# Nanobody substitutions against a STAS domain-containing protein

The starting design was a 113-residue nanobody that sat against a mostly helical surface of a STAS domain-containing protein from Pseudomonadota. Structures and outcomes were computed rather than measured, with each effect resting on a predicted interface. Numbering is sequential along each chain, not an antibody scheme.

Target: MSQMTVEDANTWHLSGELTFATVSALFAELHQRAQQTWPQTIDLRDVTHTDSAGLALLIELRRQTQNSPLVFRNLPTQMMTLANVHSVQALLI

Starting nanobody: DVQLVESGGGLVQPGGSLRLSCAASESIFSRYNLAWYRQGPGEQRELVAVILLRGEPIYADSVKGRFTISRDNAKNMVYLLMSNLRPEDTAVYYCNRFFLGPWGQGTQVTVSS

Predicted starting complex, target first:
Amino acid sequence: MSQMTVEDANTWHLSGELTFATVSALFAELHQRAQQTWPQTIDLRDVTHTDSAGLALLIELRRQTQNSPLVFRNLPTQMMTLANVHSVQALLI
Amino acid sequence: DVQLVESGGGLVQPGGSLRLSCAASESIFSRYNLAWYRQGPGEQRELVAVILLRGEPIYADSVKGRFTISRDNAKNMVYLLMSNLRPEDTAVYYCNRFFLGPWGQGTQVTVSS
């Protein structure tokens, strides 16, 4: 299960699982919300579990916002480990 | 506008191999991370593998070690080499931009003795 909430005008909050089971629905919800504008920051402090699909989600969000890149805060240790294994840490920071 | 074409599916025995191909227009190939998805009978479409613009592959756990995704920049092609195929790999396979529609016709892979 995953959830997106708006913390304030510039920050959105993701919680729960970012996995192969959840990322397609989460991607749709994020894009529905972003039809007008993306936030500056996505906070991940309450993400409880992730896999390589969660990593791929964040990489794709950065690709879509490369002119004003999303800032990811509180990346889970598990996510950073996956990014290191795939040598893509720079795509998240 | 559908600018991705899947091919290479077929009937194969368990343990066999197939290579799927995805022809993409230059504009899609050069600008998007690309992925293979599959949808089995009565199931939701699931992500199988991703090939990033920079060439890094990412795999679902269910196919890791058996499938290889690759890209040929000169031909604007993405491939999925499937080996050690199992009956549960039976599905229509789709190539698309990561998490974006629209979807093509797909290519059927059937693993059966």
């Amino acid at each position: 299960m995953s959830q997106m909430t708006v913390e304030d005008a510039n920050t959105w909050h993701l919680s729960g699982e970012l996995t192969f089971a959840t990322v397609s629905a989460l991607f749709a919800e994020l894009h529905q919300r972003a039809q007008q504008t993306w936030p500056q920051t996505i906070d991940l402090r309450d993400v409880t579990h992730t896999d390589s699909a969660g990593l791929a989600l964040l990489i794709e969000l950065r690709r879509q916002t490369q002119n004003s890149p999303l800032v990811f805060r509180n990346l889970p240790t598990q996510m950073m480990t996956l990014a290191n294994v795939h040598s893509v840490q720079a795509l998240l920071i | 506008d559908v600018q991705l074409v899947e091919s290479g599916g077929g009937l194969v025995q368990p343990g066999g191999s197939l290579r799927l191909s995805c022809a993409a227009s230059e504009s899609i190939f050069s600008r998007y991370n690309l992925a293979w998805y599959r949808q089995g009978p009565g199931e939701q479409r699931e992500l199988v593998a991703v090939i990033l613009l920079r060439g890094e592959p990412i795999y679902a756990d269910s196919v890791k070690g058996r499938f290889t995704i690759s890209r040929d920049n000169a031909k604007n092609m993405v491939y999925l080499l499937m080996s050690n195929l199992r009956p549960e790999d039976t599905a229509v396979y789709y190539c698309n931009r990561f998490f974006l529609g629209p979807w093509g016709q797909g290519t059927q892979v059937t693993v059966s003795s």

In CDR1, the R31 backbone and Y32 met target R63, and N33 hydrogen-bonded to target E60. In CDR2, L52 rested on target I59, E56 on V88, and I58 on S52 and A56, while the Y59 backbone bonded to S52. In CDR3, F98 lay against target A56 and E60, F99 against V23, S24 and F27, and L100 against F27. Framework residues L47 and A60 covered target F20.

## N33D+E56D+F99L

N33D+E56D+F99L pushed predicted binding downward. No reliable pose emerged, so the new contacts were unknown. Aspartate at binder position 33 may have repelled target E60, but the shorter side chains at 56 and 99 could also have contributed.

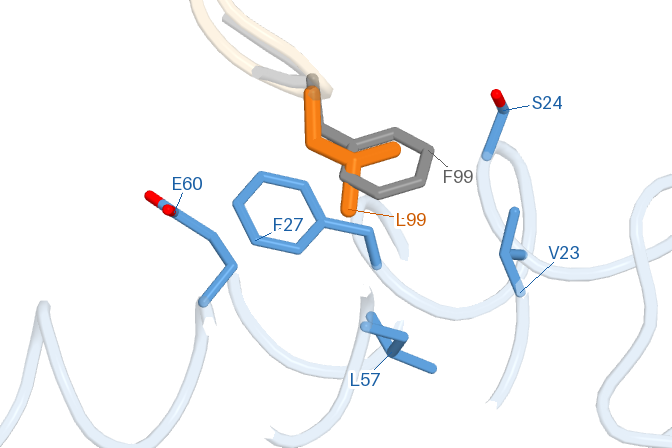
F99L with target V23, S24, F27, L57 and E60, showing the old side chain in gray, the new one in orange and target residues in blue. In every panel, a dashed line is a polar contact in that particular model; the text follows the consensus of the predictions, so the two can differ.

## Y59F+F98W

Where Y59F+F98W was made, modelled affinity slipped. The binder again lacked a dependable pose. Tryptophan may have been too bulky for the space F98 had filled beside target A56 and E60, though its effect was not isolated.

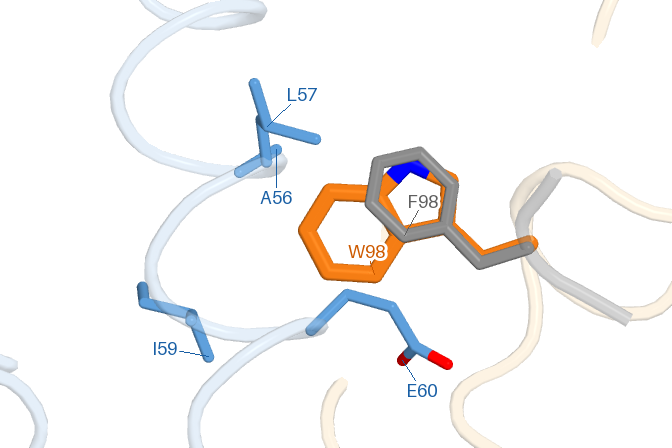
F98W with target A56, L57, I59 and E60.

## I58F

If tested, I58F was expected to come out far ahead of the starting design. The ring kept isoleucine's contacts with target S52 and A56 and added L55 and H86, suggesting that it filled the patch more completely. Binder R54 gained a hydrogen bond to the target S87 backbone and contact with V88, while binder E56 left V88 to bond with H86. This became the running best.

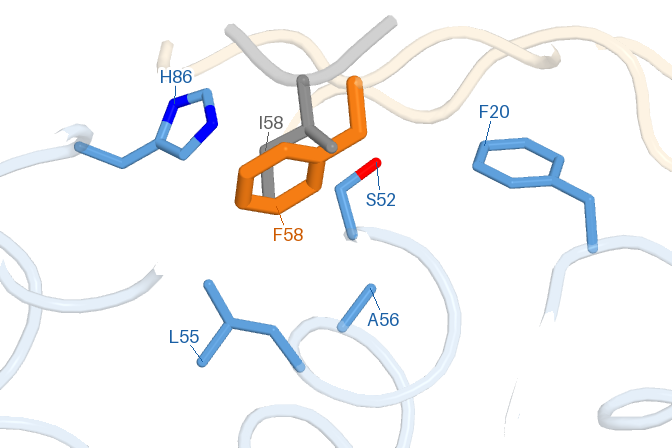
I58F with target F20, S52, L55, A56 and H86.

## Y32Q+N33Y

The Y32Q+N33Y variant's predicted binding fell far short of the running best. It could not be placed with confidence. Removing the ring against target R63 and putting a bulky one in place of E60's bonding partner were both plausible costs.

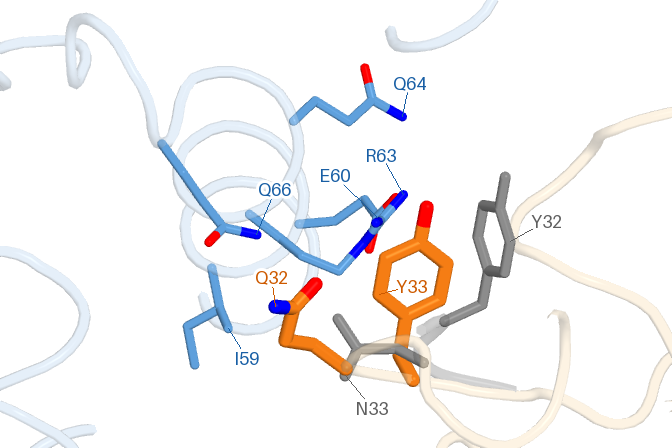
Y32Q+N33Y, laid onto the earlier design's pose, with target I59, E60, R63, Q64 and Q66.

## Y59F

Y59F kept computed affinity about unchanged. Both rings only grazed target F20 and S52, so the hydroxyl apparently mattered little. Binder L100 lost its packing on target F27 without evident cost. The substitution was not kept.

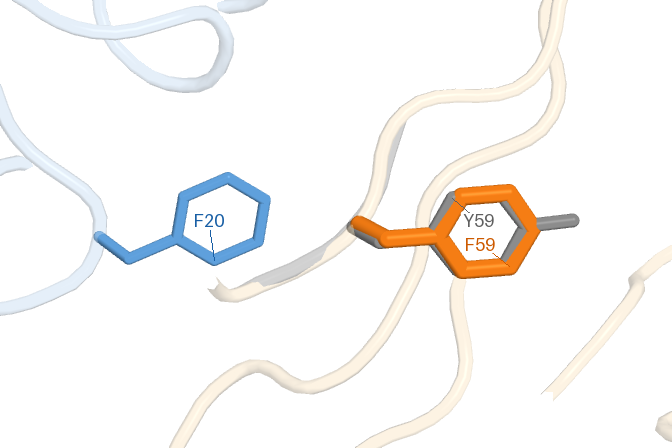
Y59F with target F20.

## E56V+Y59H

E56V+Y59H moved predicted binding upward. Binder V56 gave up glutamate's hydrogen bond to target H86 but still packed there, and H59 stayed as peripheral as tyrosine. Binder R54 lost contact with target V88. A compact nonpolar group may have suited H86's ring, but the contacts showed no obvious gain. Both substitutions were carried forward.

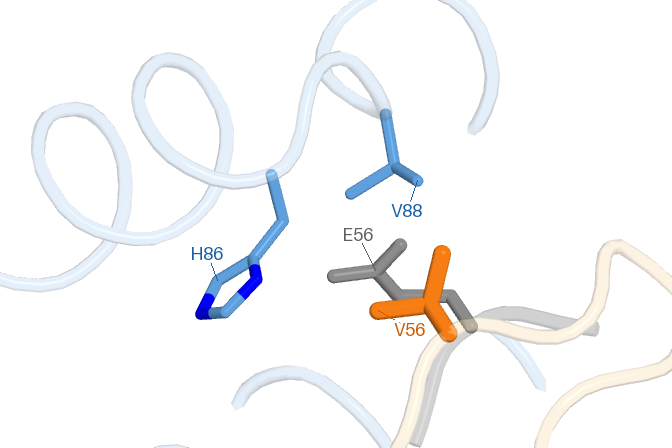
E56V with target H86 and V88.

## V56S

With V56S, modelled affinity dropped. Valine had packed on target H86, whereas serine only brushed H86 and V88. The small polar side chain probably offered too little surface.

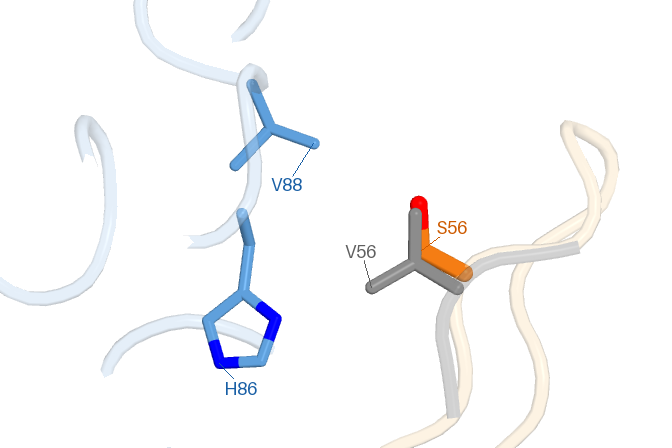
V56S with target H86 and V88.

## Y32H+L100F+G101T

In a test, Y32H+L100F+G101T was expected to beat the running best. Binder H32 retained the packing on target R63 and added a hydrogen bond, which an unprotonated ring nitrogen can accept. F100 skimmed target E60, R63 and Q64, where leucine had skimmed Q64, and position 101 still made no steady contact. Binder F58 lost target L55. The new bond was a plausible but unisolated cause, and all three substitutions were kept.

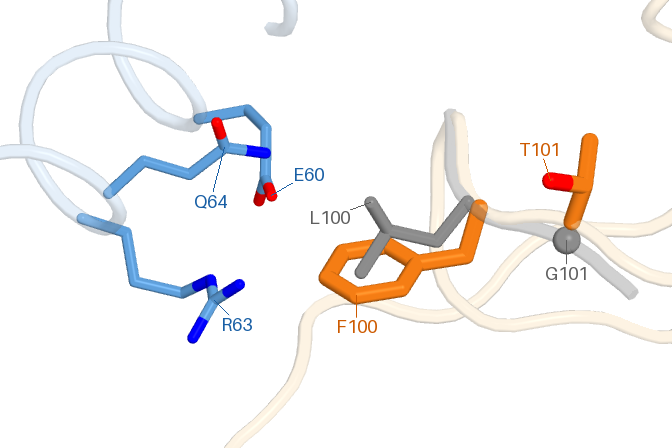
L100F+G101T with target E60, R63 and Q64.

## L52E+F100W

The L52E+F100W variant greatly underperformed the running best in predicted binding. Glutamate barely reached target I59 and L91, and its charge was probably a poor substitute for leucine's packing on I59. W100 had no lasting contact, and binder F58 traded target F20 for L55.

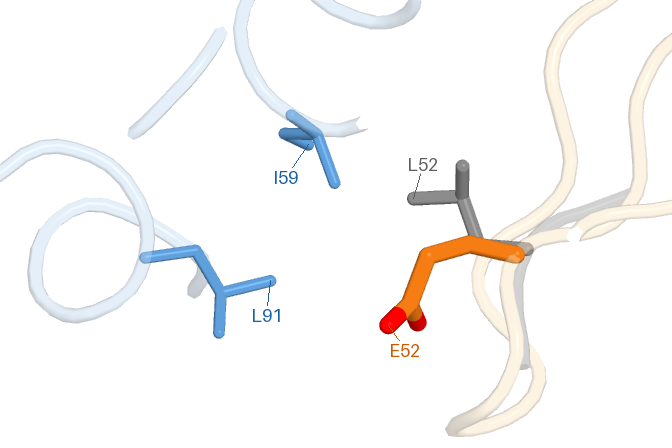
L52E with target I59 and L91.

## R31S

R31S left computed affinity about where it was. The hydrogen bond to target R63 came from the binder's backbone, so serine preserved it. Binder F58 regained target L55, but the running best stayed in place.

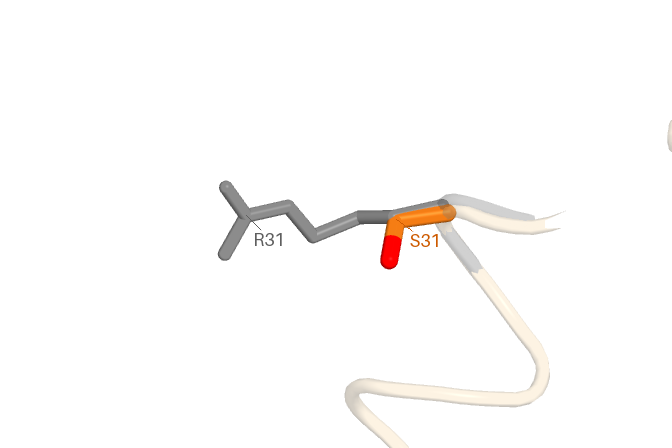
R31S, with no target residue close enough to be drawn.

## R31Q+V56I+F58L

R31Q+V56I+F58L drove predicted binding sharply downward. Binder Q31 kept the backbone bond to target R63, and I56 still packed on H86. L58 held target S52, A56 and H86 but lost F20. Losing that aromatic pairing may have hurt, though it was a small visible change for so large a drop.

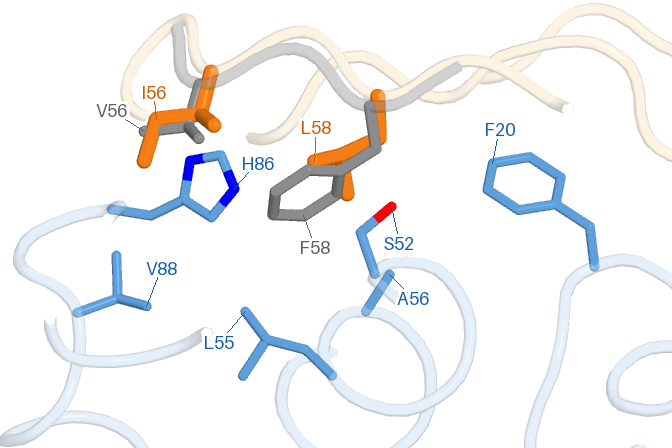
V56I+F58L with target F20, S52, L55, A56, H86 and V88.

## N33G

Where N33G was made, modelled affinity fell steeply. Glycine could not replace the hydrogen bond to target E60, and binder H32 also lost its bond to R63, although F58 picked up L55. The asparagine seemed both to satisfy the target's carboxylate and to help position CDR1.

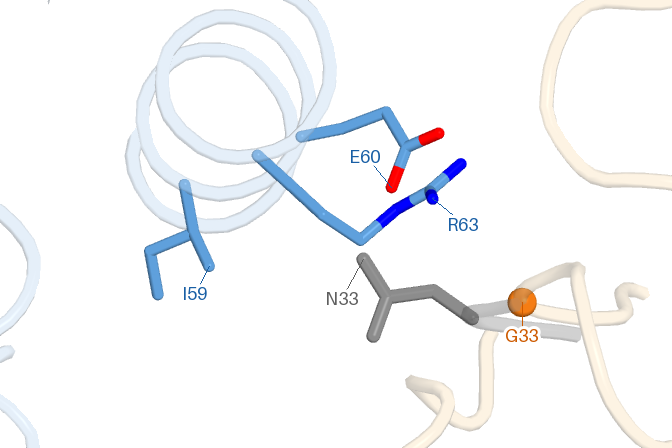
N33G with target I59, E60 and R63.

## L53Y+F58V+F99L

If tested, L53Y+F58V+F99L was expected to finish about level with the running best. Binder V58 kept target F20 and S52 but lost A56 and H86, and L99 lost target L57. However, Y53 packed on target R63 and L91, where leucine had only grazed R63. Binder L52, R54 and F98 also gained target A56, L91 and V23, respectively. These gains may have offset the smaller side chains. The variant was not adopted.

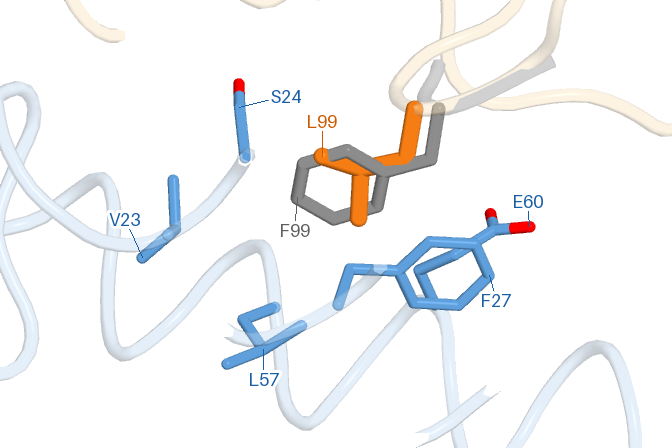
F99L with target V23, S24, F27, L57 and E60.

## N33V+F58L+F99I

The N33V+F58L+F99I variant's predicted binding trailed the running best by a wide margin. Its pose was too uncertain to read. Valine's side chain could not bond to target E60, and two interface rings were removed with it, so the cause could not be assigned.

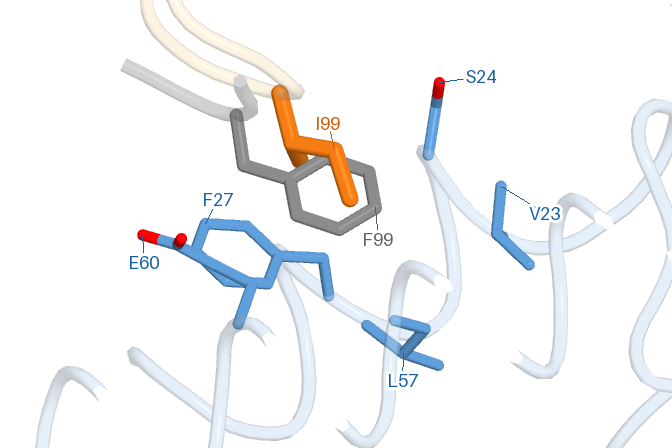
F99I with target V23, S24, F27, L57 and E60.

## F98L

F98L raised computed affinity. Leucine stayed on target A56 and no longer packed on E60, while binder F58 recovered target L55. A smaller side chain may have let the surfaces settle together, consistent with the poorer result for the variant containing W98. This became the running best.

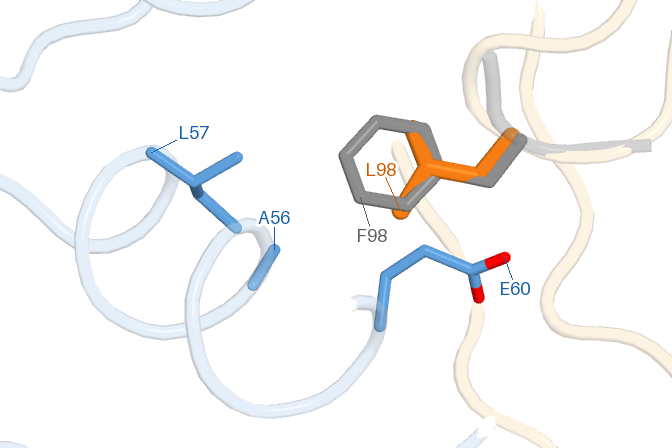
F98L with target A56, L57 and E60.

## L52G

L52G sent predicted binding far downward. Packing on target I59 vanished, and binder F58 lost target F20. Leucine apparently both covered a hydrophobic spot and helped seat CDR2.

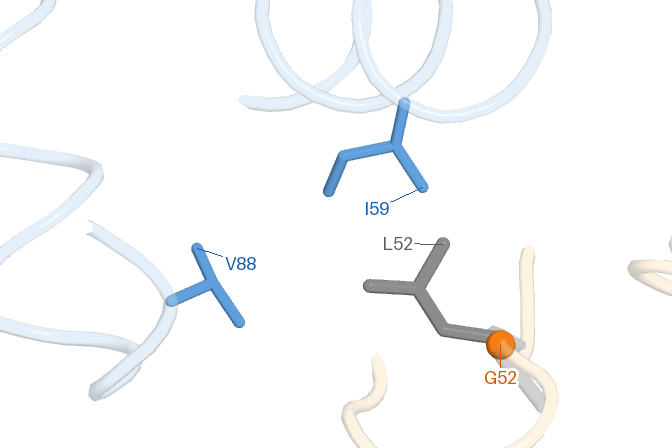
L52G with target I59 and V88.

## L53F+F58Y+H59F

With L53F+F58Y+H59F, modelled affinity declined. Binder F53 packed on target L91, Y58 gained a hydrogen bond to H86 but lost A56, and F59 remained peripheral. Binder L52 picked up target A56. However, binder R31 and R54 lost their bonds to target R63 and S87, which may have outweighed the gains.

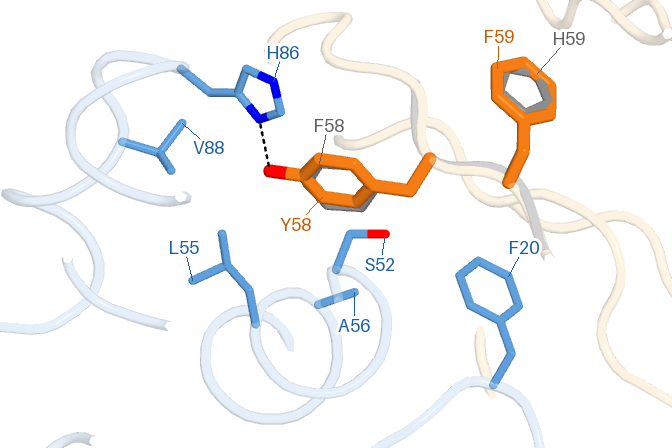
F58Y+H59F with target F20, S52, L55, A56, H86 and V88.

## L52Y+F100L

In a test, L52Y+F100L was expected to land far behind the running best. Binder Y52 packed on target A56 and I59 and bonded to the A56 backbone, yet binder F58 lost target F20. L100 only grazed target F27, having left E60, R63 and Q64. Tyrosine's bulk may have shifted CDR2, though its effect was not separated from F100L.

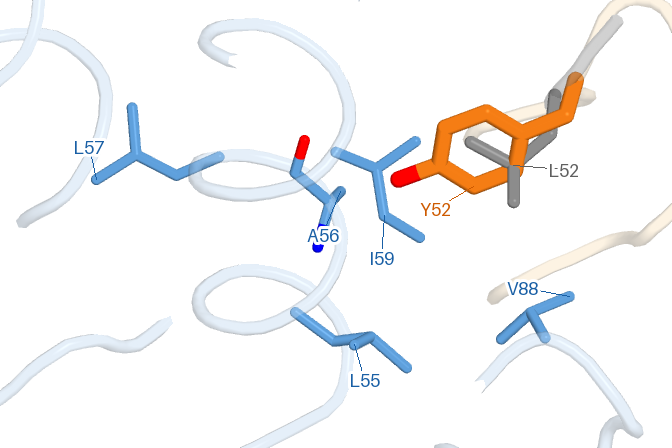
L52Y with target L55, A56, L57, I59 and V88.

## The final design

The best design overall was the F98L variant, carrying Y32H+E56V+I58F+Y59H+F98L+L100F+G101T. Its interface was confidently modelled, and its predicted binding was far better than the starting design's.

Final nanobody: DVQLVESGGGLVQPGGSLRLSCAASESIFSRHNLAWYRQGPGEQRELVAVILLRGVPFHADSVKGRFTISRDNAKNMVYLLMSNLRPEDTAVYYCNRLFFTPWGQGTQVTVSS

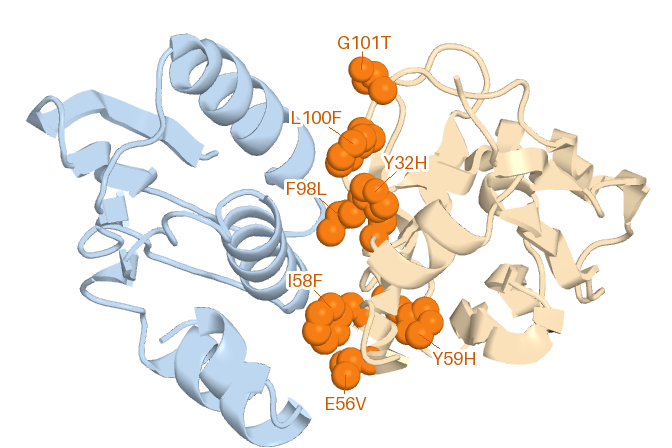
The final complex, with the target in pale blue, the binder in pale orange and side chains that differ from the start as orange spheres.

## What the predictions favored

The predictions favored phenylalanine at binder position 58, spanning target F20, S52, L55, A56 and H86. They also favored N33 bonding to target E60 and L52 covering target I59. Every variant that replaced either of those two fared worse, although only the glycine substitutions were isolated.

Around these, the target suited a compact nonpolar side chain at binder position 56 against H86, and leucine at 98 against A56. Histidine at 32 bonded to target R63, and R54 held the S87 backbone. F99 covered target V23, S24, F27, L57 and E60, but was never changed alone. The side chains at binder positions 31 and 59 appeared more forgiving.

The predictions argued against glycine at 33 or 52 and serine at 56. Less directly, they discouraged charge or extra bulk at 33 and 52, leucine at 58 and tryptophan at 98. A smaller residue at 58 held level only when contacts were gained elsewhere, and a new hydrogen bond did not ensure improvement when existing contacts were lost.